The target is a bacterial stress-response A/B barrel domain-containing protein.

Target sequence: MAETDEIVHVVLVEWAEGAPADASEQASRLSTEHLTGIDGVLSVSSGESVSPEQLEARFDWMLVVRFRDAAARDGYLPHPSHQPVATYLGDASARVVVFDVAA

Starting minibinder sequence: SKEEAVWDRFIEIFKEMLQEAFRAGEDGAFDREFFQRLYAELEKLLDEEGFDEEERQRMYEAMFEMLRMFRRLLRRSSGSSDDEQ

Co-folded model of the target and the binder:
């Protein structure tokens, strides 16, 4: 049934010019610490990317969270444990792109 | 910027193509046809906006890095390493 499809939640981040040099490391640590225990989160994976030197960064860091189903994803968005990660990204990012796909 | 606008439009196309591929089965999401179509879509966007050859190469490199990273992170999300860490 489509209602039992896993949700792959993808976050692409470009850090602001004033962000810490280790922003990707910090974001990854916060994501693992705070998101893994949320009900219905199956996995949390993240990593730093290398942007081309002569382009404005397209993304510096990517987060992939897999959810058991759409209900789990819906509960995650307002979950208190999500807030520390959302706050960090909001403070440190120039751009954040988020999308979901059913797997 | 023009680059940011193209990238955002490209990400929407990527999302739609991923959804289509996953509906058909995860194995189809990174085959030769998927990559070729995605590359063609980025090329079309770059043509519309008049990117020069060097700018195009950097955009293609960004696309390739995104695909490589996403593919790797999906594999890591299984909770085990396939590269022995």
């Amino acid at each position: 049934m489509a209602e039992t499809d896993e949700i792959v939640h993808v976050v692409l981040v470009e850090w602001a010019e004033g962000a810490p040099a280790d922003a990707s490391e910090q974001a990854s640590r916060l994501s693992t610490e705070h998101l893994t225990g949320i009900d219905g989160v199956l996995s949390v994976s993240s990593g730093e990317s290398v942007s081309p030197e002569q382009l404005e960064a397209r993304f510096d860091w990517m987060l992939v969270v897999r959810f058991r189903d759409a209900a789990a994803r819906d509960g995650y968005l307002p979950h208190p444990s999500h807030q520390p990660v959302a706050t960090y990204l909001g403070d440190a990012s120039a751009r954040v792109v988020v999308f979901d796909v059913a797997a | 910027s023009k680059e940011e606008a193209v990238w955002d439009r490209f990400i929407e196309i990527f999302k739609e193509m991923l959804q289509e591929a996953f509906r058909a089965g995860e194995d189809g999401a990174f085959d030769r046809e998927f990559f070729q179509r995605l590359y063609a879509e980025l090329e079309k966007l770059l043509d519309e906006e008049g990117f020069d050859e060097e700018e195009r190469q950097r955009m293609y490199e960004a696309m390739f890095e995104m695909l490589r990273m996403f593919r790797r992170l999906l594999r890591r999300s299984s909770g085990s390493s396939d590269d022995e860490q």

All structures and mutation effects described here come from computation, and none has been measured experimentally.

## Round 1: F22M

From what the model says, F22M likely diminishes binding relative to the starting design, which is the template. Phe22, in the binder's first helix, rests on target Val101 and Ala103. Methionine keeps both and reaches target Val8, but elsewhere binder Leu18 leaves target Phe99 and binder Ser77 loses its hydrogen bond to target Arg66. A rigid ring may suit this strand surface better than a flexible chain.

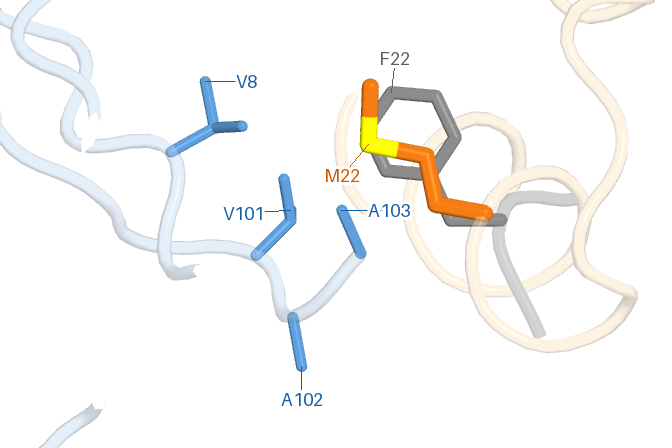
F22M near target Val8, Val101 and Ala103, with the old side chain gray, the new one orange and target residues blue. Throughout, dashed lines are the polar contacts of just the one model drawn; the text follows the consensus of the predictions, so the two can differ.

## Round 2: F22L/E26R

Once F22L/E26R is introduced, the design is predicted to become a weaker binder. Leu22 touches only target Ala103, giving up Val101. Arg26, replacing a loop glutamate with no steady contact, forms a salt bridge with target Glu6 but approaches the like-charged target Arg66. Either reduced packing or repulsion could be responsible.

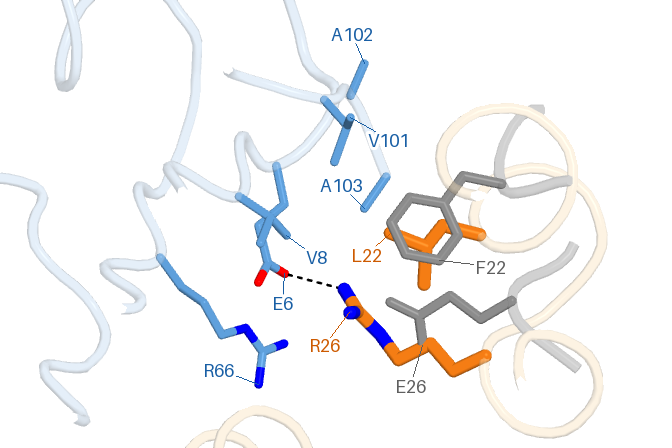
F22L/E26R with target Glu6, Arg66, Val101 and Ala103.

## Round 3: F70I

Against the template, F70I is predicted to leave binding about the same, so it is not kept. Phe70, in the binder's third helix, covers target Val8, Val10, Met62 and Val64, whereas isoleucine reaches only Met62. A new hydrogen bond from binder Arg76 to the backbone of target Ser46 may partly compensate.

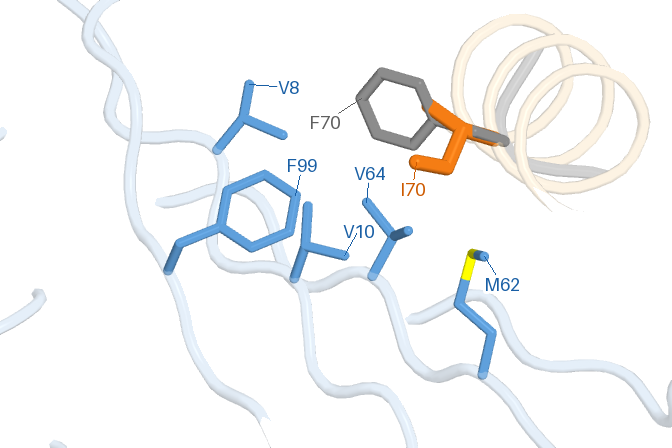
F70I with target Val8, Val10, Met62 and Val64.

## Round 4: Q19W

In the Q19W variant, the binder's predicted hold on the target is much weaker, and no reliable complex emerges. Gln19 of the first helix lies against target Val101 and hydrogen-bonds to the backbone of target Ala102. Bulky tryptophan probably cannot reproduce that arrangement.

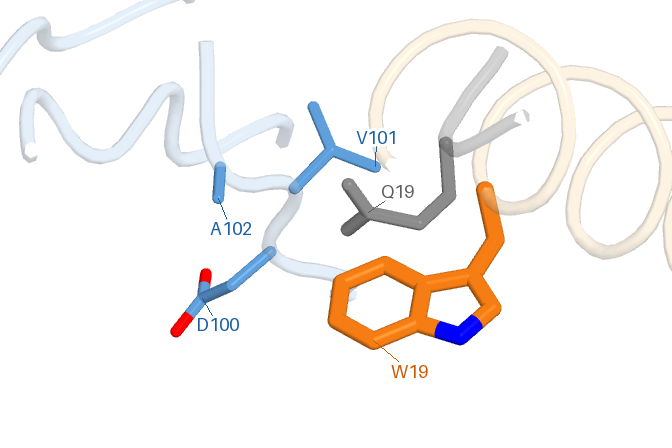
Q19W beside target Asp100, Val101 and Ala102.

## Round 5: F14Y/L18A

The model suggests that F14Y/L18A greatly diminishes binding, leaving the binder's placement uncertain. Both original side chains press on target Phe99 from the first helix. Tyrosine adds a hydroxyl to a nonpolar contact and alanine removes most of the leucine, so either could spoil the fit.

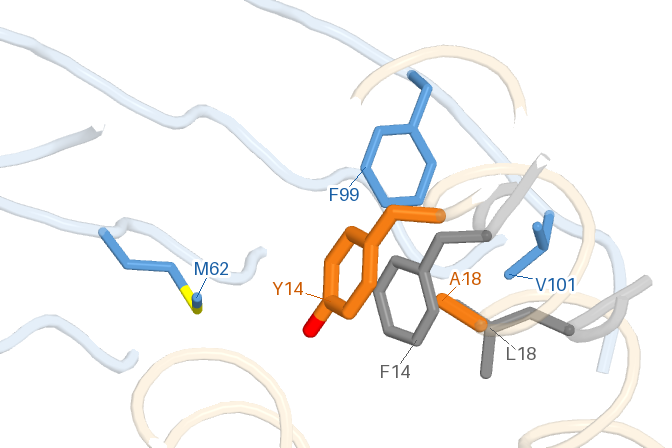
F14Y/L18A laid onto the template's pose, with target Met62, Phe99 and Val101.

## Round 6: D8K/E65D

With D8K/E65D, the design is expected to become a far weaker binder, without a dependable docking position. Binder Asp8 forms a salt bridge with target Arg95, and lysine would put a positive charge there instead. Binder Glu65 only grazes target Ser49, Val50 and Phe59. The charge reversal is the more obvious suspect, though this round cannot separate the two.

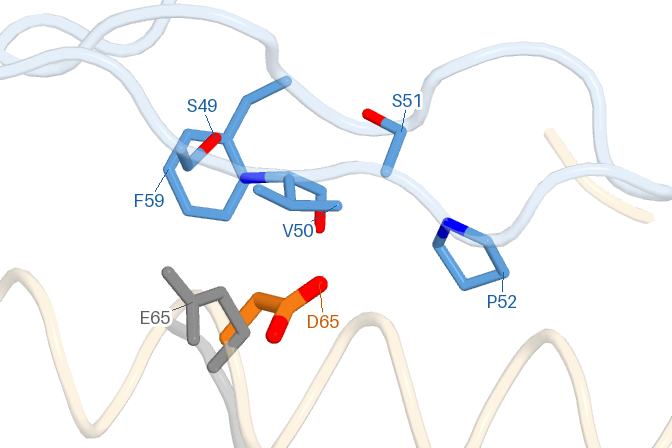
E65D laid onto the template's pose, near target Ser49, Val50 and Phe59.

## Round 7: K15A

Compared with the template, K15A is predicted to make a much poorer binder, one the model cannot place with confidence. Binder Lys15 lies against target Phe99. Lysine has a long hydrocarbon stem that can cover an aromatic ring, and alanine presumably falls short.

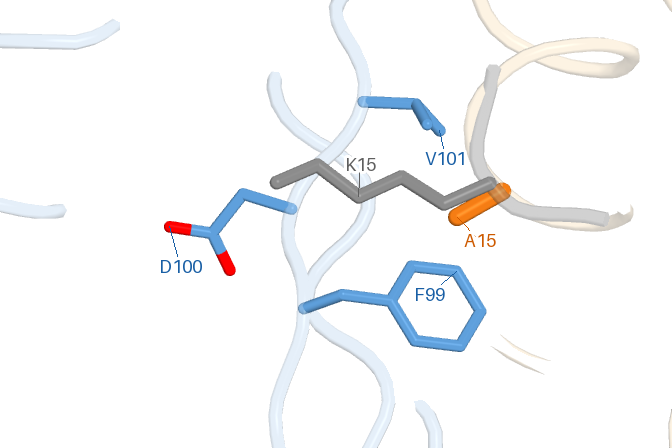
K15A laid onto the template's pose, with target Phe99, Asp100 and Val101.

## Round 8: E65D/R76E

In the E65D/R76E variant, the computed hold on the target is stronger, and this becomes the template. Both positions lie in the third helix. Where Glu65 made only glancing contact, the shorter Asp65 hydrogen-bonds to target Ser49 and packs against target Arg58. Glu76, like the arginine before it, just brushes target Ser45. Binder Trp7 and Arg72 also gain hydrogen bonds to the backbones of target Ala57 and Glu48, respectively. Neither mutation can be credited alone.

Binder Asp8 loses its salt bridge here, so that bridge seems dispensable. Since Asp65 is tolerated, the setback in round 6 more likely comes from introducing lysine.

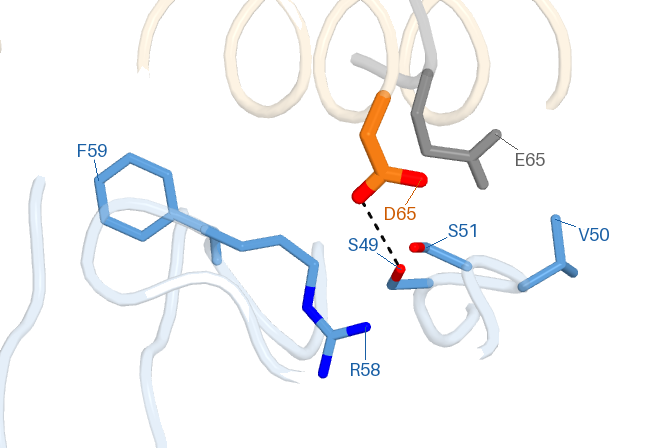
E65D with target Ser49, Arg58 and Phe59.

## Round 9: K15A/F22M

According to the model, K15A/F22M likely diminishes binding sharply, and no convincing complex forms. It shortens the binder side chain covering target Phe99 and removes the ring resting on target Val8, Val101 and Ala103. Each mutation was unfavorable alone, and the new template does not rescue the pair.

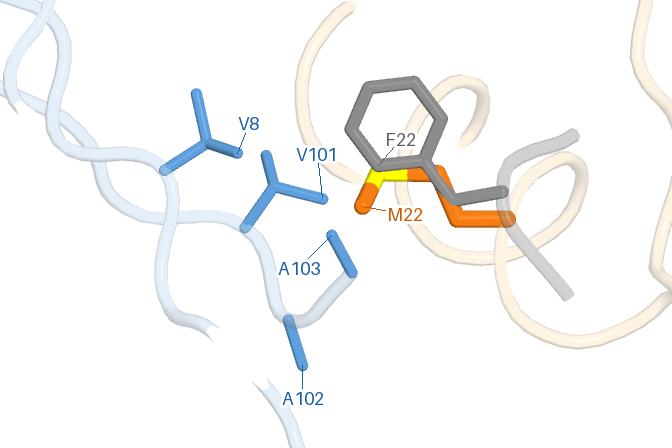
F22M laid onto the template's pose, with target Val8, Val101 and Ala103.

## Round 10: E3F

Once E3F is introduced, the modelled binder becomes weaker. Glu3, early in the first helix, sits near the like-charged Glu56 in a target loop. Phenylalanine removes that repulsion and packs on Glu56, but binder Met66 leaves target Met62 and binder Arg72 loses its backbone hydrogen bond. These distant losses may outweigh the local relief.

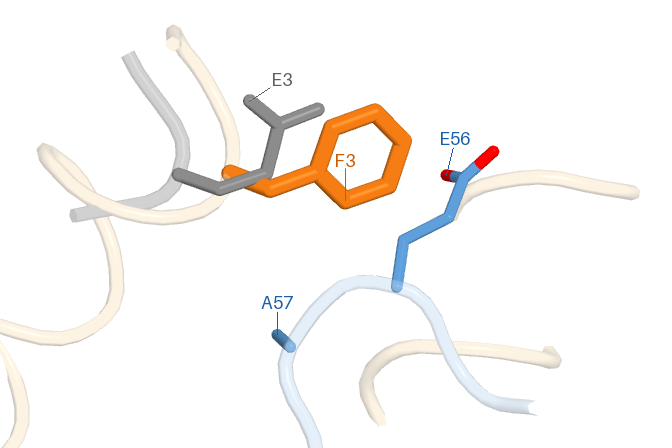
E3F beside target Glu56 and Ala57.

## Round 11: F70L/S78A

Against the template, F70L/S78A is predicted to leave binding essentially unchanged, and it is not adopted. Leu70 keeps target Val10 and Met62 but gives up Val64. Binder residue 78 only skims target Arg66, whether serine or alanine. Together with round 3, this suggests that position 70 does not need an aromatic ring.

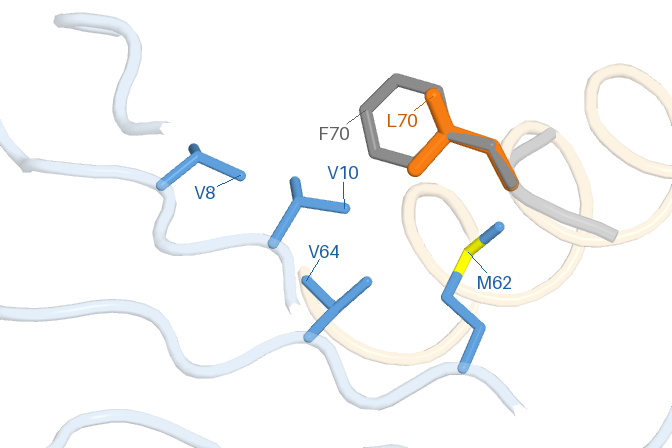
F70L with target Val10, Met62 and Val64.

## Round 12: E3M/F14M

In the E3M/F14M variant, the expected hold on the target is weaker. Met3 removes the repulsion with target Glu56 but finds no steady partner, while Met14 still touches target Phe99. Binder Asp65 and Met66 lose their packing on target Arg58 and Met62, respectively. Either mutation may contribute, but once again removing Glu3 brings no evident benefit.

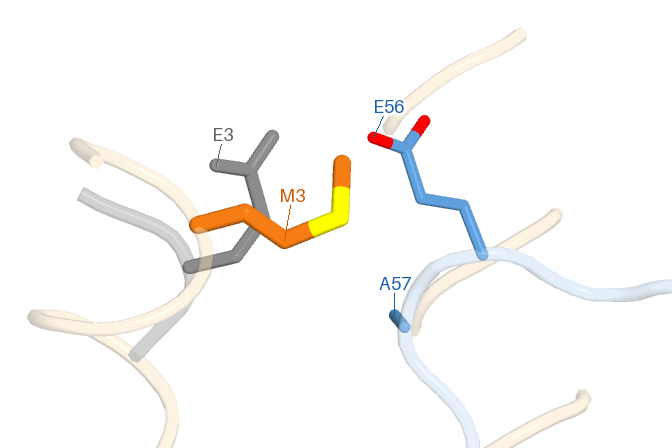
E3M near target Glu56 and Ala57.

## Round 13: I11T/L74F

The model indicates that I11T/L74F severely diminishes binding, with no trustworthy placement. Ile11 in the first helix packs against target Val97 and Phe99, and Leu74 in the third against target Val8. Threonine is smaller and more polar, while phenylalanine may crowd its site. Either could disturb these nonpolar contacts.

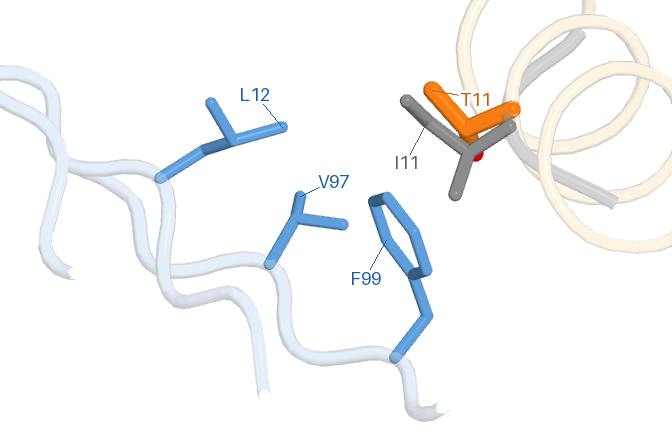
I11T laid onto the template's pose, with target Leu12, Val97 and Phe99.

## Round 14: W7M

Once W7M is introduced, the design is predicted to become a tighter binder, and it takes over as the template. Trp7 in the first helix packs on target Ala57 and Phe59 and hydrogen-bonds to the Ala57 backbone. Methionine keeps only the Ala57 packing. However, binder Ile11 now reaches target Leu12, and binder Glu4 regains a salt bridge with target Arg95, despite also nearing target Glu56. The slimmer side chain may let the helix settle more favorably.

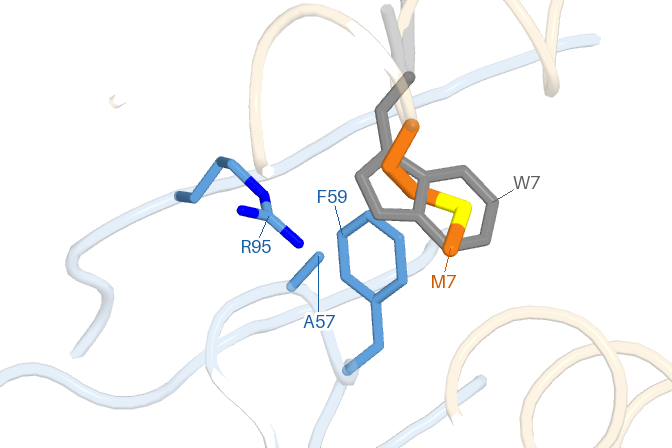
W7M with target Ala57, Phe59 and Arg95.

## Round 15: L73V

Relative to the template, L73V is predicted to leave binding much as it was, so leucine stays. From the third helix, valine touches the same target residues: Ser45, Ser46, Met62 and Val64. Nearby gains and losses appear to balance, with binder Phe70 reaching target Phe99 while binder Leu74 leaves target Val8.

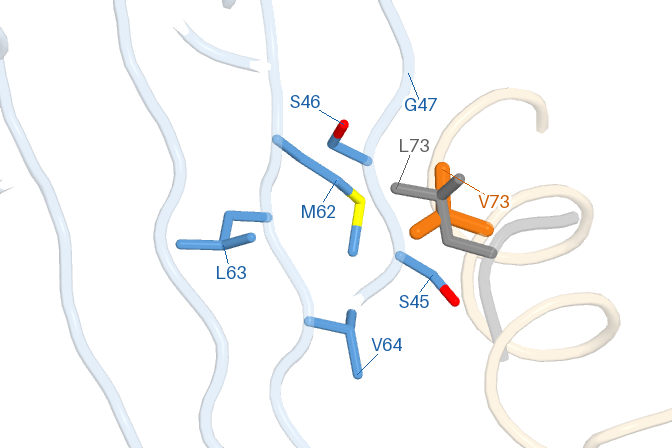
L73V with target Ser45, Ser46, Met62 and Val64.

## Round 16: L18N/L73S

In the L18N/L73S variant, the modelled hold is far weaker and the binding arrangement is uncertain. Polar side chains replace the binder leucines lying on target Phe99 and on target Met62 and Val64. Valine was tolerated at position 73, so lost hydrophobic character is a plausible cause, at either site or both.

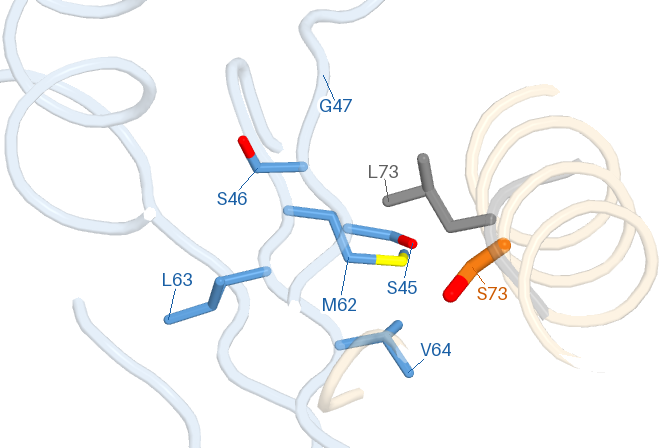
L73S laid onto the template's pose, with target Ser45, Ser46, Met62 and Val64.

## Round 17: R72L/S77T

From what the model says, R72L/S77T likely diminishes binding greatly, yielding no reliable complex. Leucine cannot make binder Arg72's hydrogen bond to the backbone of target Glu48. Threonine adds a methyl group where binder Ser77 meets target Arg66, possibly crowding it. Their separate effects are unknown.

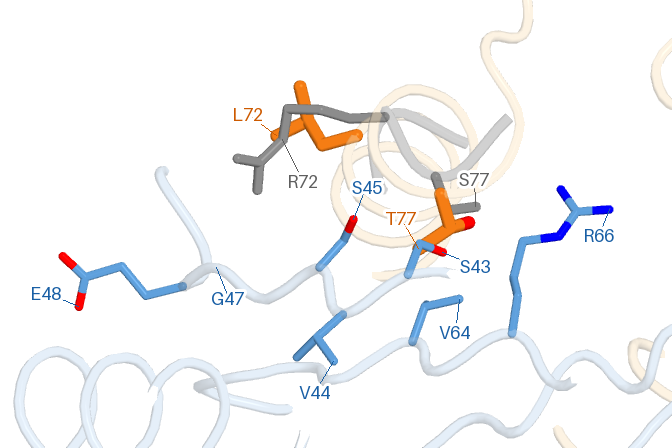
R72L/S77T laid onto the template's pose, with target Ser45, Glu48 and Arg66.

## What the predictions favor

The best design is the template from round 14, carrying W7M/E65D/R76E, with a confidently modelled interface and better predicted binding than the start.

Final sequence: SKEEAVMDRFIEIFKEMLQEAFRAGEDGAFDREFFQRLYAELEKLLDEEGFDEEERQRMYEAMFDMLRMFRRLLRESSGSSDDEQ

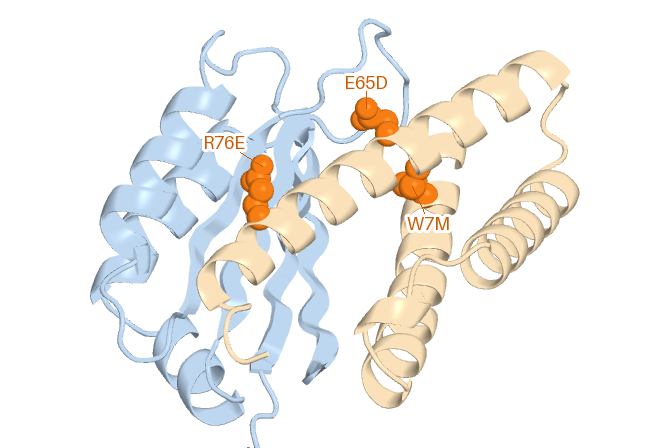
The final complex, with the target pale blue, the binder pale orange and side chains that differ from the start as orange spheres.

The predictions favor two helices laying nonpolar surface across the target's strands. On the first, binder Ile11, Phe14, Lys15 and Leu18 surround target Phe99, Gln19 bonds to the target backbone at Ala102, and Phe22 covers target Val101 through Ala103. Single mutations support a long side chain at 15, glutamine over tryptophan at 19, phenylalanine over methionine at 22, and methionine over tryptophan at 7.

On the third helix, binder Phe70 and Leu73 cover target Met62 and Val64, and both accept somewhat smaller hydrophobic residues. Asp65 and Glu76 are favored as a pair, accompanied by hydrogen bonds from binder Asp65 to target Ser49 and from binder Arg72 to the target backbone at Glu48.

The predictions discourage shrinking the side chains around target Phe99 or making them polar, and placing a positive charge near target Arg95, although much of that evidence comes from paired mutations. They also give no support for replacing binder Glu3 with a hydrophobic residue merely to relieve its apparent repulsion with target Glu56.